Researcher: The target is the guanine nucleotide exchange factor MSS4 from Trichoplax: MATNDNQEVQSASDSNHQLTADGKNAQMIICPNCRCKILLKKTAELVNTDIFLPYMRVKKNTSNQESGQVDGEQLSQFWKVDNMFTFENVGFTKTVGSSIKYLICADCEIGPIGWHDINDKTTFLIATQRIHYSD

The starting minibinder is: SNYRKTFRELFGEKEPLTEEEFEGMVEFYREELKKANGDREEIIRLFRKALRLQKGFNFDFEEFLNHFKDDLSEELLEEIRKLENQ

Backbone model:
């Protein structure tokens, strides 16, 4: 099954996160580029949901860019918070399509690291594959 | 950098909070202030966080703070305003 290879990549990424006994992030969540705080310990729950995110753009990885267009990927594992004020340091993009705001690092503006639907006021998602952890 | 330019071209500038989002933020903070129960250090921490989030969510901090004028002492309000000016 061709999908098993994709799941192995996601599983290897997922094996690096730790949960508290009540299912929260055991480690602080930080920006992968500038290392600013995104979420403190014990503030988000791990959820599985299928969300399309455009690929992140980093200066060192520009060789894969198309002529100003950004492809993306379907991601399946996220840190969820139920209020935007729980974040330590994020920002919203403009609304894309009818209702989607992507999340970015507010300091270095790398992203999208996350996803929000303005019609679902209690769901703010940070992709586990697009952040780092700190003790 | 290339990633910053491309990102801006696709998504534009950060949007201000909508009125509903701003009101929801005020209500969230009202609950957090009740939990702080007058703890000065915790209150200052909460408003320092609000100043960081202002950069990413784009809202008027003085308008936000004004919603709490009856919940905070005059001394603490002045201290919080000094944080904004640092």
């Amino acid at each position: 099954m061709a999908t098993n290879d994709n799941q192995e990549v996601q599983s290897a990424s997922d094996s690096n996160h730790q949960l508290t006994a009540d299912g929260k992030n055991a480690q602080m969540i930080i920006c992968p580029n500038c290392r600013c705080k995104i979420l403190l310990k014990k503030t988000a729950e791990l959820v599985n949901t299928d969300i399309f995110l455009p690929y992140m753009r980093v200066k060192k990885n520009t060789s894969n860019q198309e002529s100003g267009q950004v492809d993306g990927e379907q991601l399946s594992q996220f840190w969820k918070v139920d209020n935007m004020f729980t974040f330590e340091n994020v920002g919203f993009t403009k609304t894309v399509g009818s209702s989607i705001k992507y999340l970015i690092c507010a300091d270095c503006e790398i992203g999208p690291i996350g996803w929000h639907d303005i019609n679902d006021k209690t769901t703010f998602l940070i992709a586990t594959q697009r952040i780092h952890y700190s003790d | 950098s290339n990633y910053r330019k491309t990102f801006r071209e696709l998504f534009g500038e950060k949007e201000p909070l909508t009125e509903e989002e701003f009101e929801g933020m005020v209500e969230f903070y009202r609950e957090e202030l009740k939990k702080a129960n007058g703890d000065r250090e915790e209150i200052i921490r909460l408003f320092r966080k609000a100043l960081r989030l202002q950069k990413g969510f784009n809202f008027d901090f003085e308008e936000f703070l004004n919603h709490f004028k009856d919940d905070l002492s005059e001394e603490l309000l002045e201290e919080i305003r000094k944080l904004e000016n640092q």

Modeller: All structures here are predictions, and each gain, loss or preservation of binding is computed rather than measured.

Researcher: What happens with F11L, K49F and F57Y? The binder's Phe11 packs around target Thr93 and Val96, Lys49 forms a salt bridge with target Glu88, and Phe57 rests on the target's Val90–Phe92 strand.

Modeller: The modelled interface deteriorates sharply. No reliable placement emerges, so the cause is unclear, though phenylalanine cannot replace lysine's salt bridge.

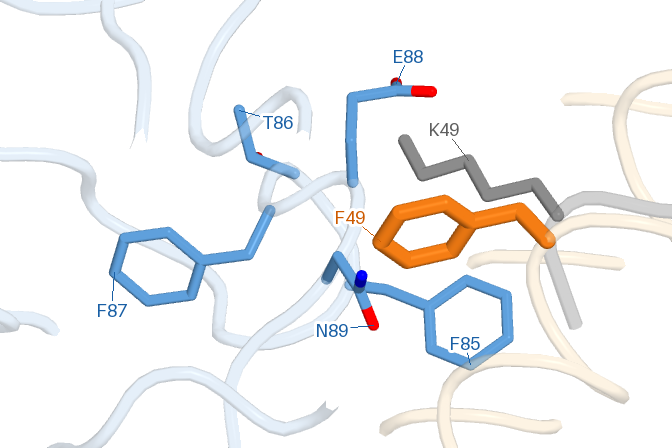
K49F overlaid on the parent pose near target Phe85 and Glu88, with the old side chain gray, the new one orange and target residues blue. Each close-up shows one of several predicted models, with close polar atoms joined by dashes; the text goes by what most predictions agree on, which may be fewer bonds.

Researcher: And E13A, E21I and A50S? Binder Glu13 grazes target Lys94, Glu21 pairs with target Lys101, and Ala50 has no stable contact.

Modeller: The modelled interface deteriorates. Ile21 reaches target Phe85, but its predecessor's salt bridge goes, as does binder Glu20's with target Lys121. The new packing may not repay those losses.

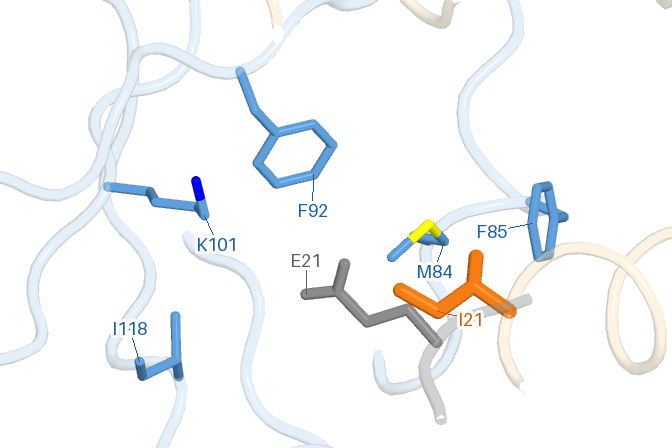
E21I with target Met84, Phe85 and Lys101.

Researcher: What about G56D alone? This helix 3 glycine hydrogen-bonds backbone to backbone with target Phe92.

Modeller: The modelled interface improves, and G56D enters the parent sequence. Asp56 still bonds to that backbone and packs against target Gly91 and Phe92. The binder shifts, losing some salt bridges while its Arg52 engages target Asn89. A closer fit along the strand may explain the gain.

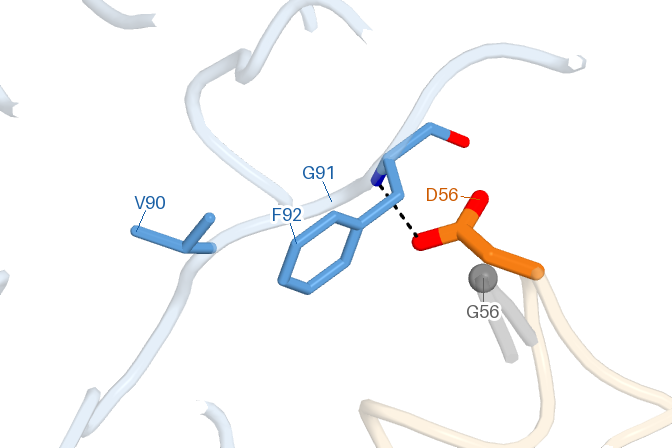
G56D beside target Val90, Gly91 and Phe92, with the old binder overlaid on the new pose.

Researcher: How do R8H, F28I and K49T fare? Binder Arg8 and Lys49 pair with target Glu109 and Glu88 respectively, and Phe28 covers target Asn83, Phe85 and Thr86.

Modeller: The modelled interface deteriorates severely, leaving no trustworthy pose. Removing positive charges and an aromatic ring together may cost too much.

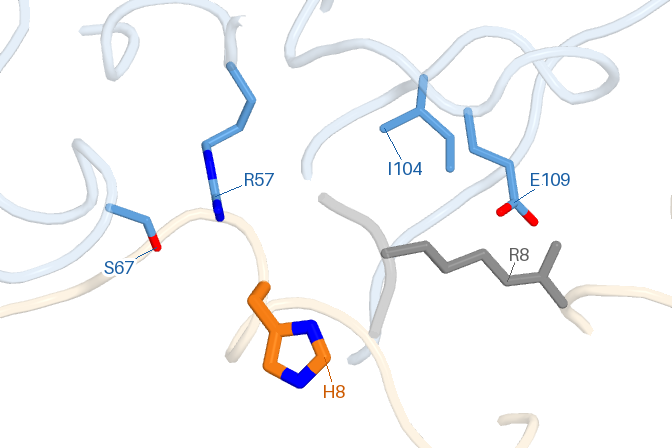
R8H overlaid on the parent pose near target Ile104 and Glu109.

Researcher: Take S1N, F7L and D56G. Binder Ser1 is free, Phe7 nestles among target residues including Tyr102, Ile104 and Pro112, and Asp56 lies against the strand.

Modeller: This time the modelled interface deteriorates. Leu7 touches only target Arg57, while Gly56 retains a backbone bond. Lost packing may matter, but no substitution is isolated.

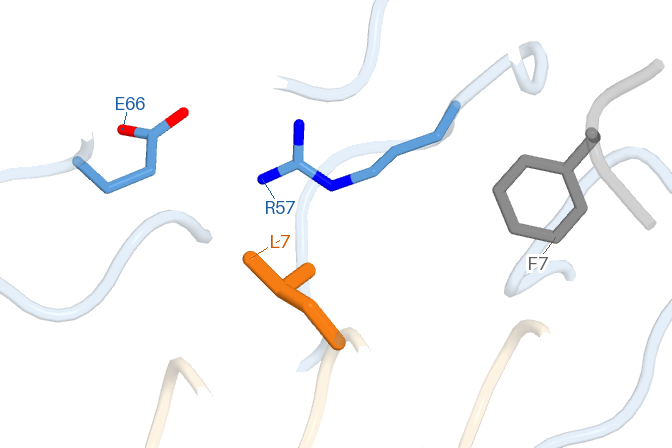
F7L near target Arg57 and Glu66, with the old binder overlaid on the new pose.

Researcher: And F11L, F28Y and F57S? Binder Phe11 touches target Thr93 and Val96, Phe28 lies by target Phe85, and Phe57 meets target Met84, Phe92 and Lys101.

Modeller: The modelled interface deteriorates. Leu11 moves to target Ile104 and Tyr28 stays on Phe85, but Ser57 loses contact. Serine is probably too small and polar for that greasy patch.

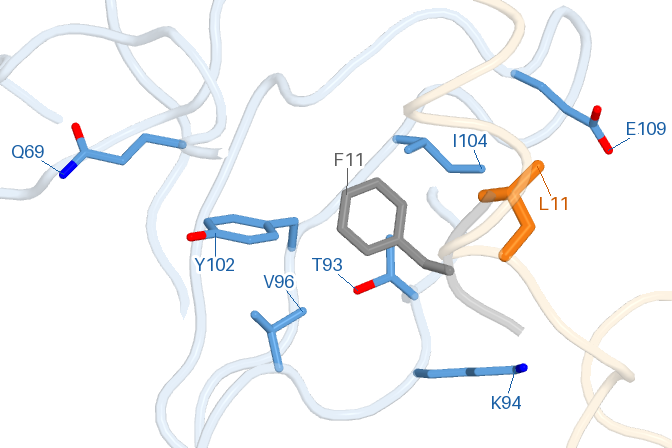
F11L with target Thr93, Val96 and Ile104.

Researcher: What does T6R do? Binder Thr6, in helix 1, only brushes target Glu109.

Modeller: The modelled interface holds about level, so the parent sequence stays. Arg6 hydrogen-bonds to target Tyr55's backbone, but binder Phe7 leaves target Tyr102. Gains and losses seem to cancel.

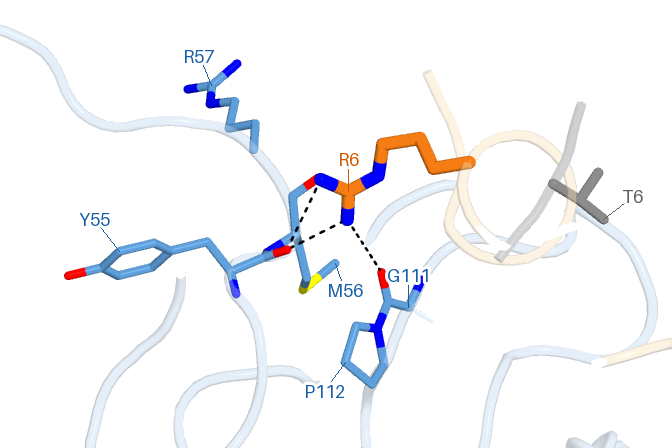
T6R near target Tyr55 and Arg57, with the old binder overlaid on the new pose.

Researcher: How about R8V, E15T and F28T? Binder Arg8 pairs with target Glu109, loop residue Glu15 bonds to target Thr95 and Lys101, and Phe28 covers target Phe85.

Modeller: The modelled interface deteriorates markedly. Val8 loses contact, Thr15 hydrogen-bonds to target Lys101, and Thr28 to target Asn83. These bonds are probably poor substitutes for salt bridges and aromatic packing.

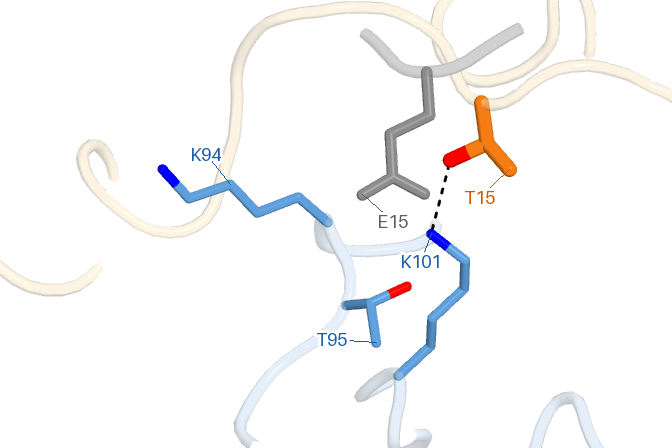
E15T with target Lys94, Thr95 and Lys101.

Researcher: Consider F7Y, K55Q and F57L. Binder Phe7 sits by target Tyr102 and Ile104, Lys55 skims target Ala106, and Phe57 packs against target Met84 and Phe92.

Modeller: A large deterioration of the modelled interface follows. Tyr7 keeps only part of the packing, Gln55 is free, and Leu57 makes just glancing contact. Binder Leu53 also leaves target Met84 and Phe92, suggesting helix 3 has loosened.

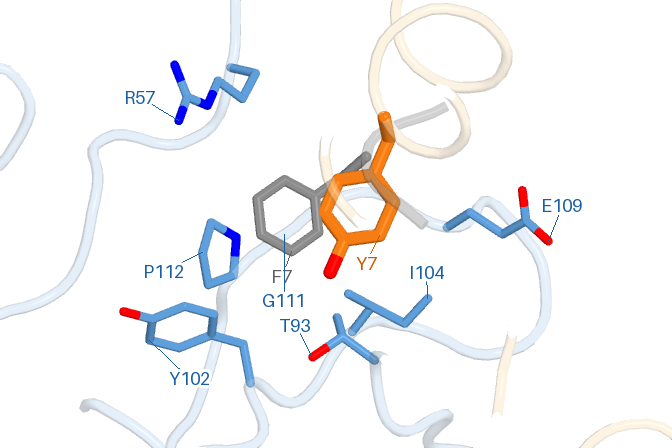
F7Y with target Thr93, Tyr102 and Ile104.

Researcher: And R8Q, R45M and F57W? Binder Arg8 and Arg45 pair with target Glu109 and Glu88 respectively, and Phe57 occupies the target's Met84–Phe92 patch.

Modeller: The modelled interface deteriorates. Trp57 packs broadly and bonds to target Val90's backbone, but Gln8 and Met45 lose contact. The missing charges may outweigh anything the larger ring offers.

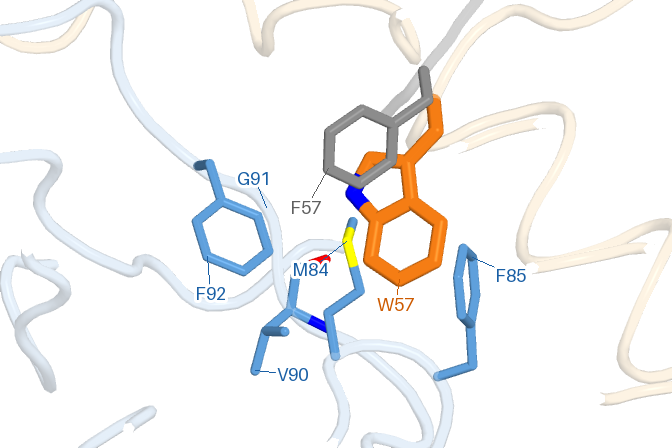
F57W among target Met84, Phe85, Val90 and Phe92, with the old binder overlaid on the new pose.

Researcher: What about F57V by itself, replacing the binder's ring against target Met84, Phe92 and Lys101?

Modeller: The modelled interface deteriorates. Val57 scarcely reaches target Phe92, and helix 1 loses packing as the binder shifts. Hydrophobicity alone seems insufficient here without a ring's reach.

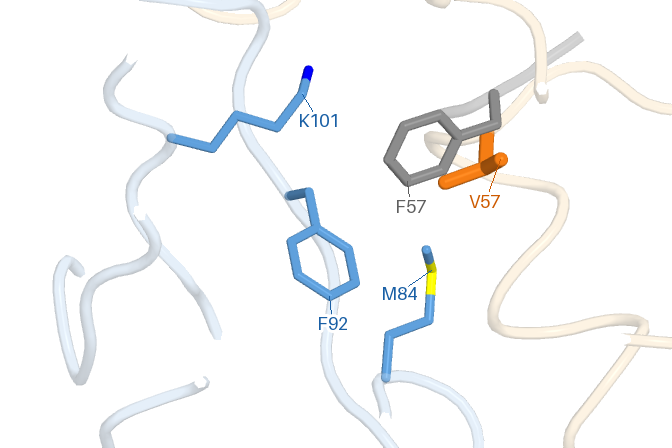
F57V with target Met84, Phe92 and Lys101.

Researcher: And M25R? Binder Met25, in helix 2, leans on target Phe85.

Modeller: The modelled interface deteriorates drastically, with no dependable pose. A long, charged side chain probably suits this hydrophobic spot badly, since burying charge is costly.

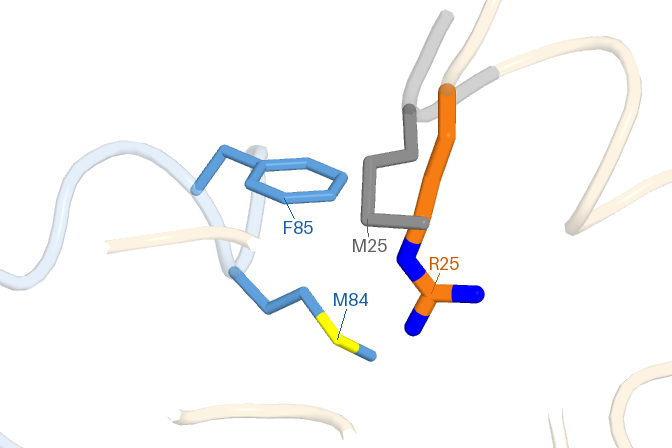
M25R beside target Met84 and Phe85.

Researcher: What of E15Q, M25Y and Y29L? Binder Glu15 pairs with target Lys101, Met25 packs on target Phe85, and Tyr29 brushes that ring.

Modeller: The modelled interface deteriorates. Tyr25 keeps the packing, Leu29 loses touch, and Gln15 trades the salt bridge for a hydrogen bond while leaving target Thr95. Neutralising that loop position may contribute.

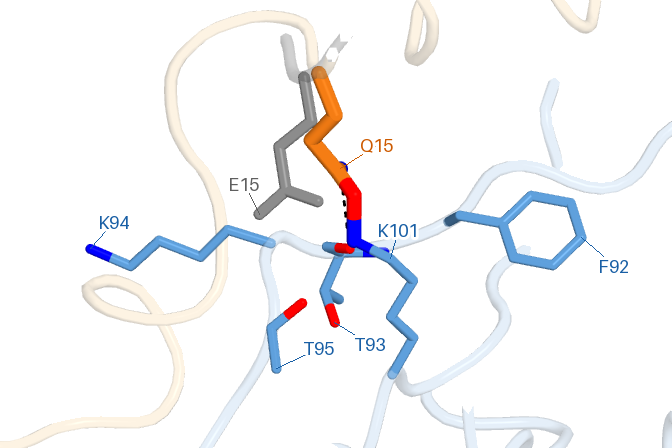
E15Q with target Thr93, Lys94, Thr95 and Lys101.

Researcher: Take E21Q, Y29D and K49R. Binder Glu21 and Tyr29 graze target Phe85, while Lys49 bonds to its backbone and pairs with target Glu88.

Modeller: Here the modelled interface deteriorates. Gln21 stays peripheral, Asp29 loses contact, and Arg49 keeps the salt bridge without the backbone bond. That lost bond, or a new charge near target Phe85, could be responsible.

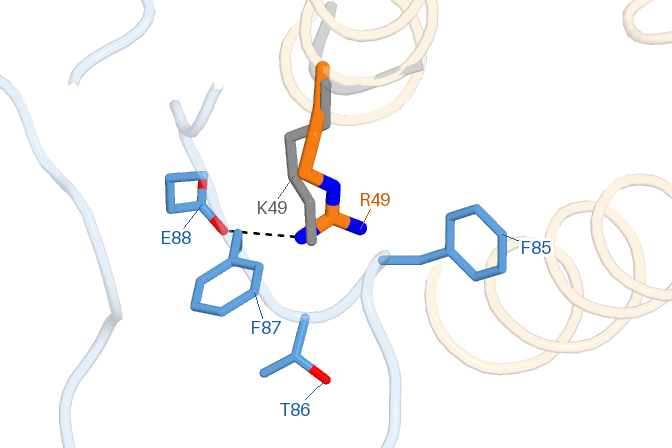
K49R with target Phe85, Thr86 and Glu88.

Researcher: And E21Q with L53V and F57Y? Binder Glu21 skims target Phe85, while Leu53 and Phe57 share target Met84 and Phe92.

Modeller: The modelled interface is essentially unchanged, and the parent sequence stands. Gln21 remains marginal and Val53 touches only target Phe85, but Tyr57 still covers Met84 and Phe92. Keeping a similar ring probably preserves the fit.

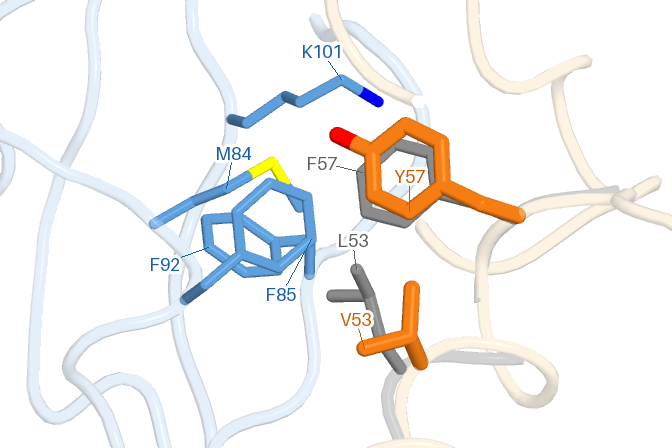
F57Y and L53V with target Met84, Phe85 and Phe92.

Researcher: What happens with R4F, F7L and M25G? Binder Arg4 grazes target Lys59, Phe7 packs around target Tyr102 and Ile104, and Met25 rests on target Phe85.

Modeller: The modelled interface improves, and all three join the parent sequence. Phe4 packs against target Pro54, Arg57, Val70 and Tyr102, while Leu7 lies along target Arg57–Lys59. Gly25 makes little contact, but binder Leu17 and Glu21 now reach target Met84. Phe4 may take over part of Phe7's role, and glycine may make room, though the credit cannot be divided.

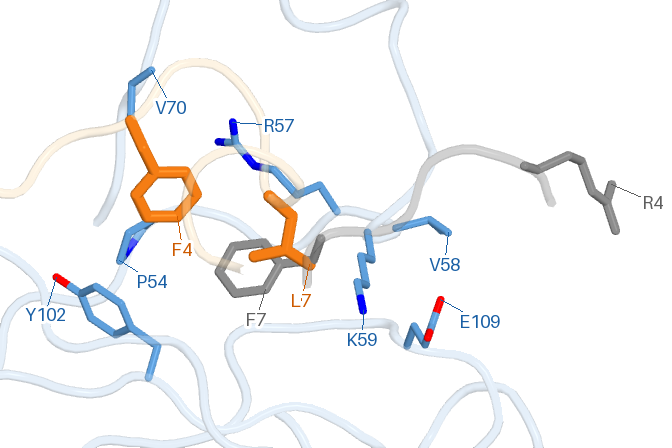
F7L and R4F with target Pro54, Arg57, Val70 and Tyr102.

Researcher: And S1N, Q54A and D56G? Binder Ser1 and Gln54 have no stable contacts, and Asp56 lies against target Gly91 and Phe92.

Modeller: The modelled interface improves, and these substitutions are kept. Asn1 and Ala54 stay free, and Gly56 bonds to target Phe92's backbone. As the binder shifts, its Arg52 regains target Glu88 and Leu53 reaches target Phe87. Since aspartate helped earlier, the preference at 56 may depend on the surrounding sequence.

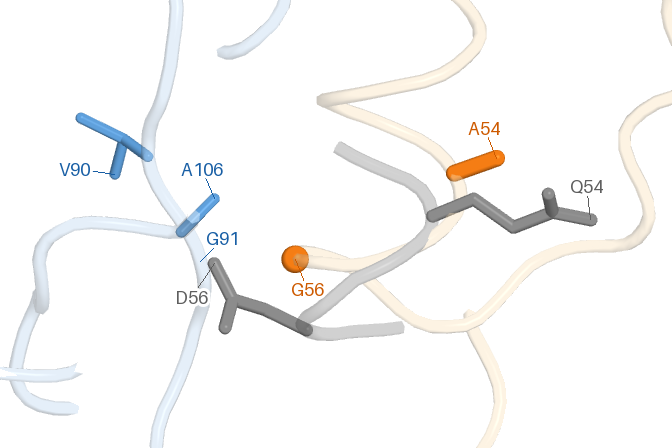
D56G and Q54A near target Val90, Gly91 and Ala106, with the old binder overlaid on the new pose.

Researcher: Which design is best overall?

Modeller: That last variant, which carries S1N, R4F, F7L, M25G and Q54A relative to the start. Its modelled interface is greatly improved and confidently predicted: NNYFKTLRELFGEKEPLTEEEFEGGVEFYREELKKANGDREEIIRLFRKALRLAKGFNFDFEEFLNHFKDDLSEELLEEIRKLENQ

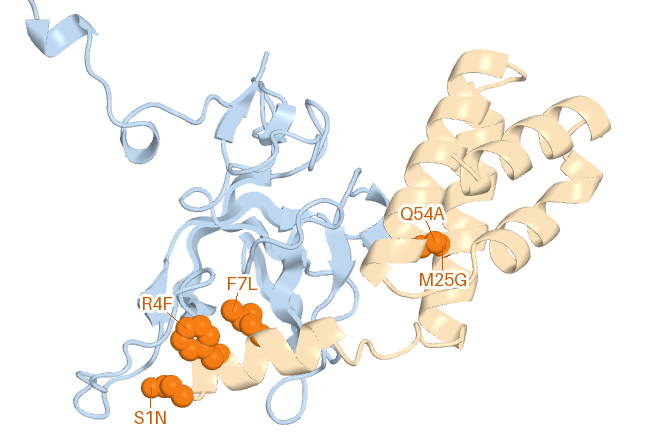
The final complex, with the target pale blue, the binder pale orange and side chains differing from the start as orange spheres.

Researcher: What does this target want from a binder?

Modeller: The predictions favor hydrophobic cover for target Met84, Phe85 and Phe92, supplied chiefly by binder Leu17, Phe28, Leu53 and Phe57. Position 57 appears to suit phenylalanine or tyrosine, and position 56 a residue that bonds to target Phe92's backbone, as both glycine and aspartate can.

Around that core, they favor complementary charges: binder Arg45, Lys49 and Arg52 facing target Glu88, and binder Glu13, Glu15 and Glu20 facing target Lys94, Lys101 and Lys121 respectively. Helix 1 is less settled: its Tyr3 and Leu10 touch the target in the final model, but Phe4 and Leu7 are no longer among the main contacts.

The clearest things to avoid are arginine at binder position 25 and a small side chain at 57. The predictions also disfavor shrinking Phe28 or neutralising Glu15 or Lys49, although those changes only came alongside others.